Client: The target is a DUF1801 domain-containing protein from Streptomyces, or possibly one domain of it: MLRELVQQQSGTVDTPRRTPRVVADSDSDDAVDFGWRVEGDIPGLADEGQGTVKAQLAFNPAAQQFIDFIAETSSWESVGVHGIKRKTWQEGDPLDYSGCLRPRRKGSQFGGFAYAFASTGVINFRLQHSDEIAELAPDAHRLTTGHRRYRVSMQIRDERTLKQALALAELA

My starting design is an 80-residue minibinder: MSRSDRLKRRLVRYLERERERLVAGAGPEADAPFRRFLRKADAYPGTEEDDEELFRAFTEANFVLELAMIDPSDDDDAAQ

Where does it sit?

Consultant: The binder's helix 3 lies across the target's strand residues Y115, F117, V122 and N124, beside the loop carrying L143 and H147. Its acidic tail runs past the target's K85, R102, R104, R126 and R149, while helix 1 reaches S98 and S119. Every structure and outcome here is computed, not measured.

Client: What about Y14M + A78L? The binder's Y14, in helix 1, rests on the target's S119, and A78 in the tail has no steady contact.

Consultant: This mutant is predicted to be strongly beneficial and becomes the running best. M14 only grazes S119 and T120, while L78 lies against the target's H147. That added nonpolar contact may help, though either change could be responsible.

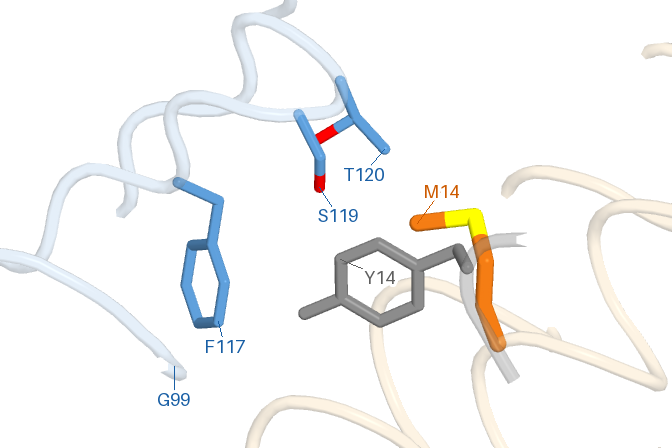
Y14M near target G99, F117, S119 and T120, with the old side chain gray, the new one orange and target residues blue. The close-ups each come from a single predicted structure, whose polar contacts are dashed; the description keeps to bonds found in a majority of the models.

Client: And E18I + R56K? E18 in helix 1 brushes the target's S98 and G99, and R56 in helix 3 leans on H141.

Consultant: The pair is predicted to be deleterious. I18 finds no steady partner and K56 still meets H141. Elsewhere, the binder's L22 leaves the target's R86, but the cause of the decline is unclear.

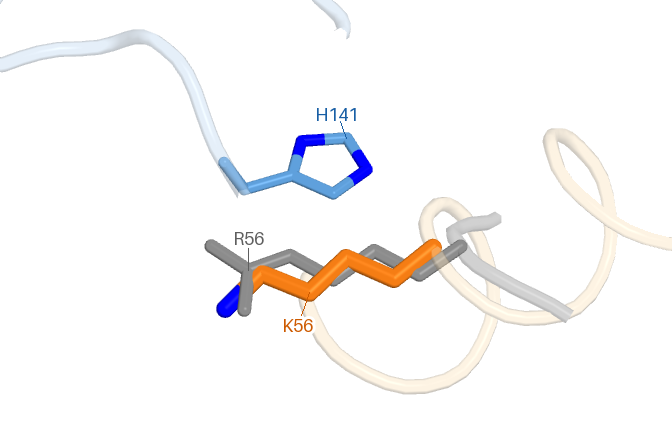
R56K beside target H141.

Client: How does L7E + D76P fare? L7 in helix 1 has no lasting target contact, and D76 in the tail sits against the target's F110.

Consultant: The predicted effect is deleterious. P76 still meets F110 and E7 stays off the target, so these contacts explain little. Glutamate in place of leucine might disturb the binder's own packing.

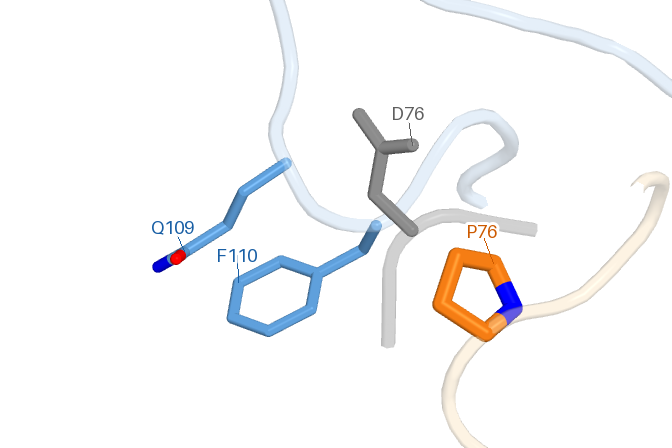
D76P near target Q109 and F110.

Client: What of N62Q + M69L in helix 3? N62 touches the target's F117, while M69 lies against K87 and shares a backbone hydrogen bond with it.

Consultant: Together they are predicted to be deleterious. Q62 keeps F117, but L69 trades K87 for R86. Branched leucine may fit this edge less well than flexible methionine, though the changes aren't separated.

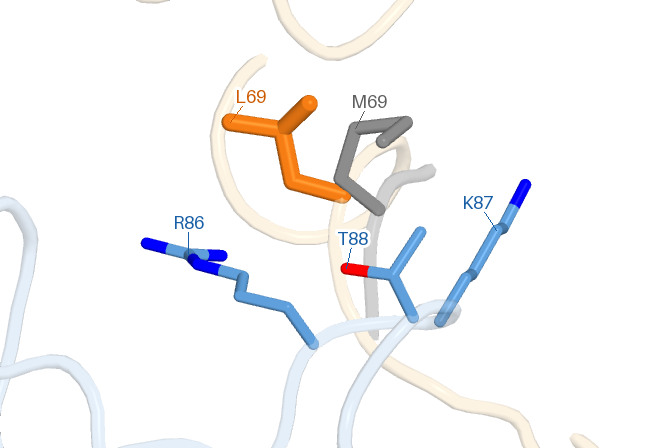
M69L beside target R86, K87 and T88.

Client: Take R10H + F63I. R10 in helix 1 hydrogen-bonds to the backbone of the target's F59, and F63 in helix 3 nestles among Y115, F117, N124, L143, H147 and Y150.

Consultant: That is predicted to be strongly deleterious, and the binder's placement becomes too uncertain to read contacts. Isoleucine probably cannot fill the pocket as a flat ring does, although R10H may contribute.

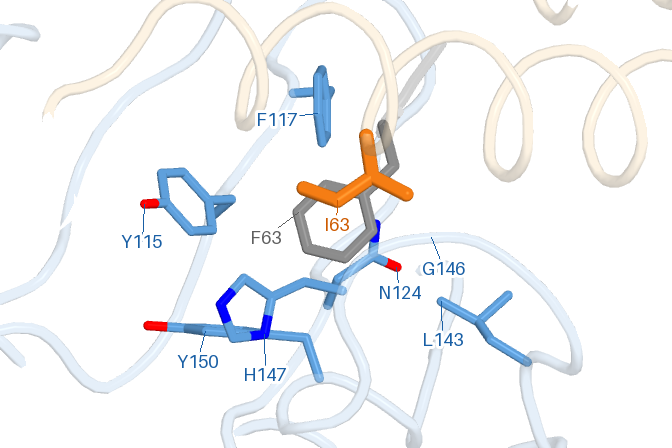
F63I with target Y115, F117, N124, L143, H147 and Y150.

Client: And F63P + D77N? F63 occupies that pocket, and the tail's D77 forms salt bridges with the target's R126 and R149 and touches H147.

Consultant: The prediction is strongly deleterious, with the binder shifting position. P63 reaches only F117 and N124, while N77 moves to G111 and the backbone of S108. Losing the ring, putting proline in a helix and removing a paired charge could all cost something.

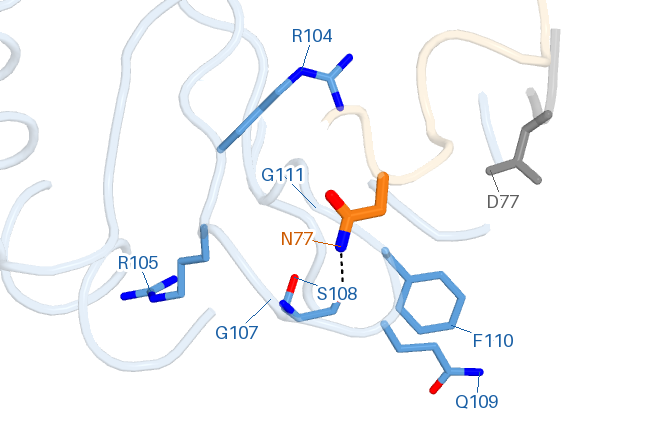
D77N near target R104, S108, F110 and G111, with the old binder laid onto the new pose.

Client: What happens with R21E + D75E? R21 in helix 1 pairs with the target's D96 and touches S98, close to the like-charged R86. D75 in the tail pairs with R102 and hydrogen-bonds to Y115 and H147.

Consultant: This mutant is predicted to be deleterious. The binder shifts, E21 has no steady contact, and E75 merely skims the old partners. Charge reversal likely disfavors D96, and glutamate may be too long for the network around position 75.

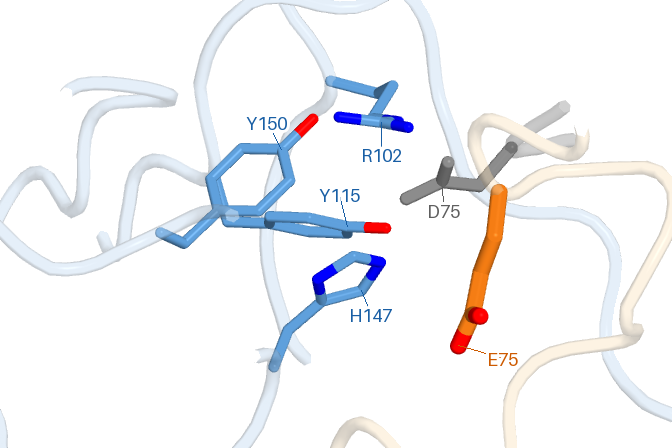
D75E among target R102, Y115, H147 and Y150.

Client: How about E66D + D74S? E66 in helix 3 bonds to the target's R86 and covers G99, C100 and F117. The tail's D74 contacts K85, forms a salt bridge with R104, and bonds through its backbone to R102 and R104.

Consultant: These are predicted to be neutral, so the running best stays. D66 keeps only the bonds to R86, and S74 only its backbone bonds. The lost packing and salt bridge seem dispensable, unless the changes offset each other.

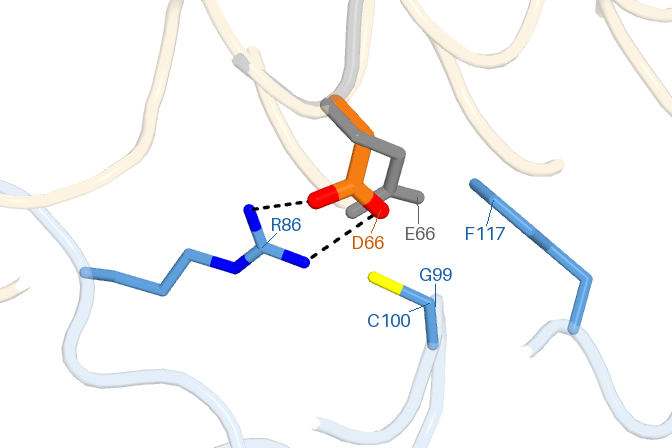
E66D near target R86, G99, C100 and F117.

Client: And R13L + D74F? R13 in helix 1 has no steady partner, and D74 has those links to K85, R102 and R104.

Consultant: Here the predicted result is deleterious. L13 stays off the target, while F74 rests on I84 and K85 without the hydrogen bonds or salt bridge. Since serine kept the backbone bonds and was tolerated, bulk may be the problem.

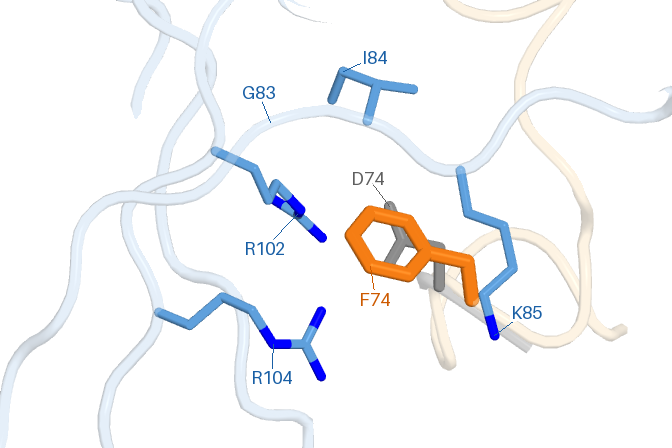
D74F beside target I84, K85, R102 and R104.

Client: What about F63Y + D74E? F63 sits in the pocket by the target's Y115 and F117, and D74 lies between K85 and R104.

Consultant: The combination is predicted to be deleterious. E74 keeps most of aspartate's contacts. Y63 gains G146 but loses H147 and Y150, and the binder's E60 loses its hydrogen bonds to the target's T144. The added hydroxyl may crowd the pocket.

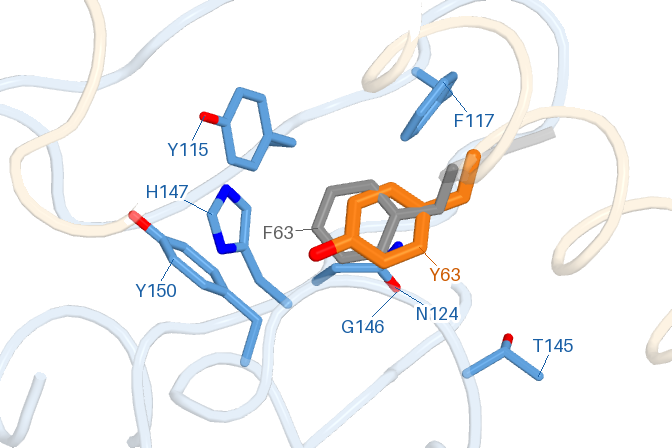
F63Y among target Y115, F117, N124, G146, H147 and Y150.

Client: Suppose it is F63Y + V64S. Next to the pocket-filling F63, V64 just brushes the target's T145 and G146.

Consultant: A deleterious effect is predicted. S64 brushes the same residues, while Y63 gains G146 and loses N124 and H147. Tyrosine is the change shared with the previous mutant, which adds to the suspicion that it fits less well.

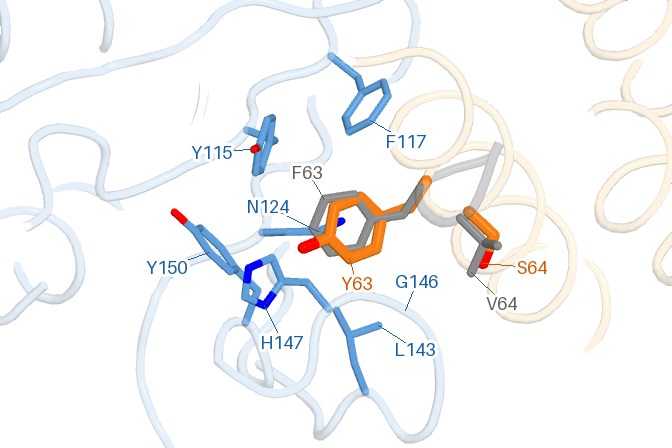
F63Y + V64S with target Y115, F117, N124, L143, G146, H147 and Y150.

Client: And D77E + L78E in the tail? D77 pairs with the target's R126 and R149, and both residues touch H147.

Consultant: They are predicted to be deleterious. E77 still lies against H147 and R149 but forms neither salt bridge, and E78 has no steady contact. Even beside arginines, placement of charge seems to matter more than its amount.

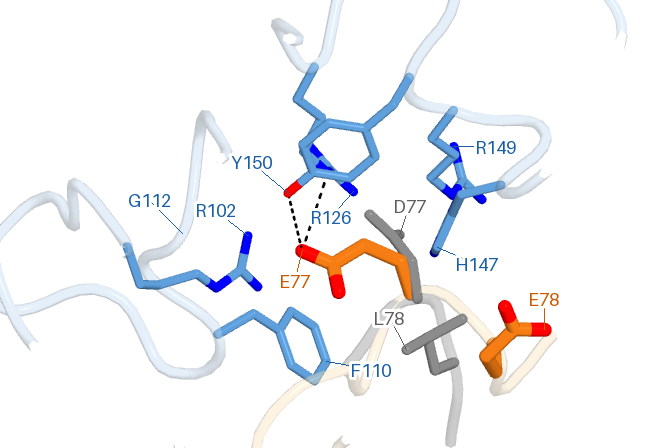
D77E + L78E near target F110, R126, H147 and R149.

Client: What does R21Q + F63I do? R21 meets the target's D96 and S98, and F63 fills the pocket.

Consultant: It is predicted to be strongly deleterious, leaving no reliable placement. F63I has now given this result with different companions, so losing the ring is the likeliest cause.

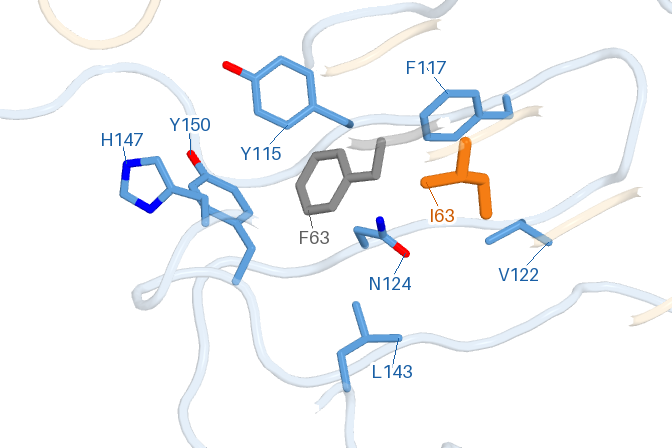
F63I with target Y115, F117, V122, N124, L143, H147 and Y150.

Client: How about V64A + D76P? V64 grazes the target's T145 and G146, and D76 rests on F110.

Consultant: This pair is predicted to be beneficial and is carried forward as the running best. A64 has no steady contact, and P76 stays on F110. Alanine may favor the helix, and proline may stiffen the tail against the aromatic ring. D76P also appeared in a deleterious mutant with L7E, so its own contribution is uncertain.

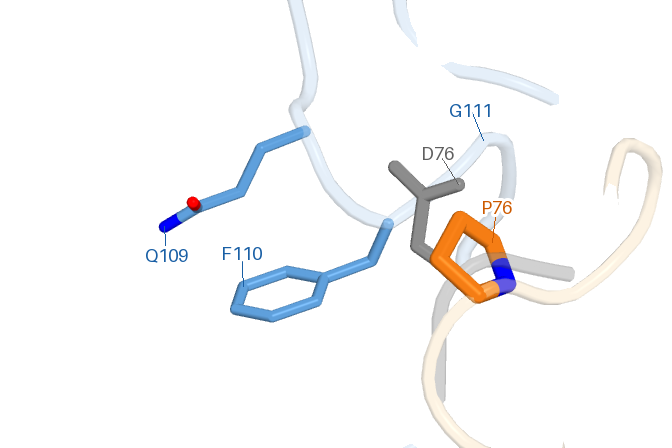
D76P beside target Q109, F110 and G111.

Client: And F63Y + S73N? F63 is in its pocket, and the tail's S73 lightly touches the target's K85.

Consultant: The prediction comes out deleterious. N73 has no steady partner, Y63 loses L143 and Y150, and the binder's E60 lets go of L143 and T144. Tyrosine has fared worse with each companion, suggesting that the pocket prefers an unsubstituted ring.

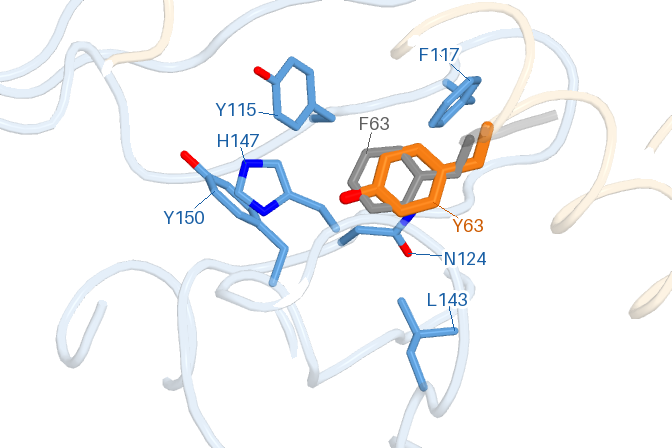
F63Y among target Y115, F117, N124, L143, H147 and Y150.

Client: What of Y44F + T59V? Y44, in a binder loop, has no steady target contact, and T59 in helix 3 skims the target's V122, N124, L143 and S153.

Consultant: The mutant is predicted to be beneficial, making it the new running best. V59 settles against V122, and F44 remains off the target. Swapping threonine's hydroxyl for a methyl plausibly suits this nonpolar patch, though F44 could help within the binder.

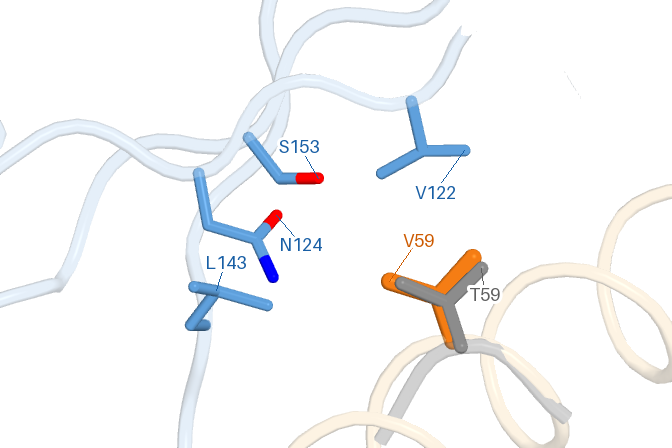
T59V near target V122, N124, L143 and S153.

Client: And L7E + M69L? L7 makes no regular contact, and M69 shares a backbone hydrogen bond with the target's K87.

Consultant: The predicted effect is strongly deleterious. L69 keeps that bond and touches R86, but the binder shifts and its R21 leaves the target's D96 and S98. Each change appeared in an earlier deleterious mutant, so both are suspect, though the local contacts don't explain so large a drop.

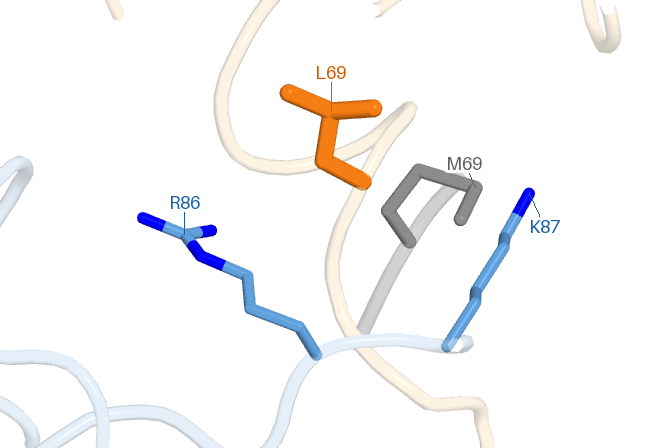
M69L beside target R86 and K87.

Client: How does F58I + D71T do? F58 in helix 3 grazes the target's T120, and D71, just past that helix, lies against K85 with a hydrogen bond between their backbones.

Consultant: This is predicted to be strongly deleterious. T71 keeps both contacts and I58 has no steady one, while the binder's R21 and L22 lose the target's D96 and R86. Perhaps F58 supports the binder's helix packing, or D71's charge suits the basic loop, but the contacts don't settle it.

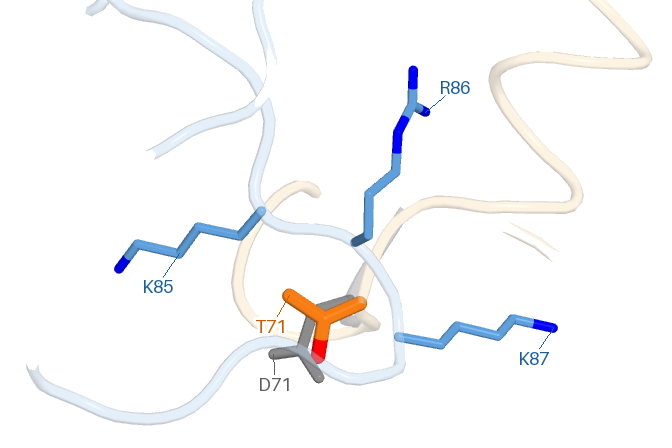
D71T beside target K85, R86 and K87.

Client: Which design is best overall?

Consultant: The one carrying Y14M + Y44F + T59V + V64A + D76P + A78L, predicted to be far better than the start, with a confidently modelled interface: MSRSDRLKRRLVRMLERERERLVAGAGPEADAPFRRFLRKADAFPGTEEDDEELFRAFVEANFALELAMIDPSDDPDLAQ

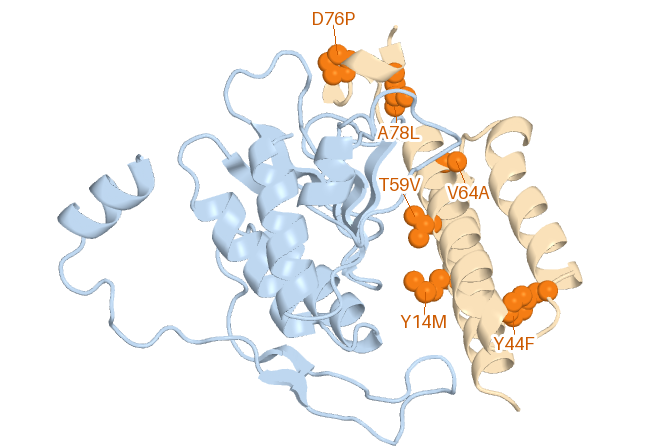
The final complex, with the target pale blue, the binder pale orange and the changed side chains as orange spheres.

Client: So what does this target want?

Consultant: The predictions favor phenylalanine at binder position 63, in the pocket lined by the target's Y115, F117, L143 and Y150. Around it, the best design has E60 hydrogen-bonding to T144 and T145, an acid at 66 facing R86, R21 facing D96, and backbone bonds from 69 and 71 to K87 and K85.

In the tail, they favor short aspartates at 75 and 77 against the target's R102 and R126, and tolerate a small serine at 74. Nonpolar V59, P76 and L78, against V122, F110 and H147, come with the gains, as does a small residue at 64, though none is isolated.

They disfavor isoleucine, proline or tyrosine at 63 and, less certainly, larger side chains at 74, 75 and 77, charge reversal at 21, L7E, M69L and F58I + D71T.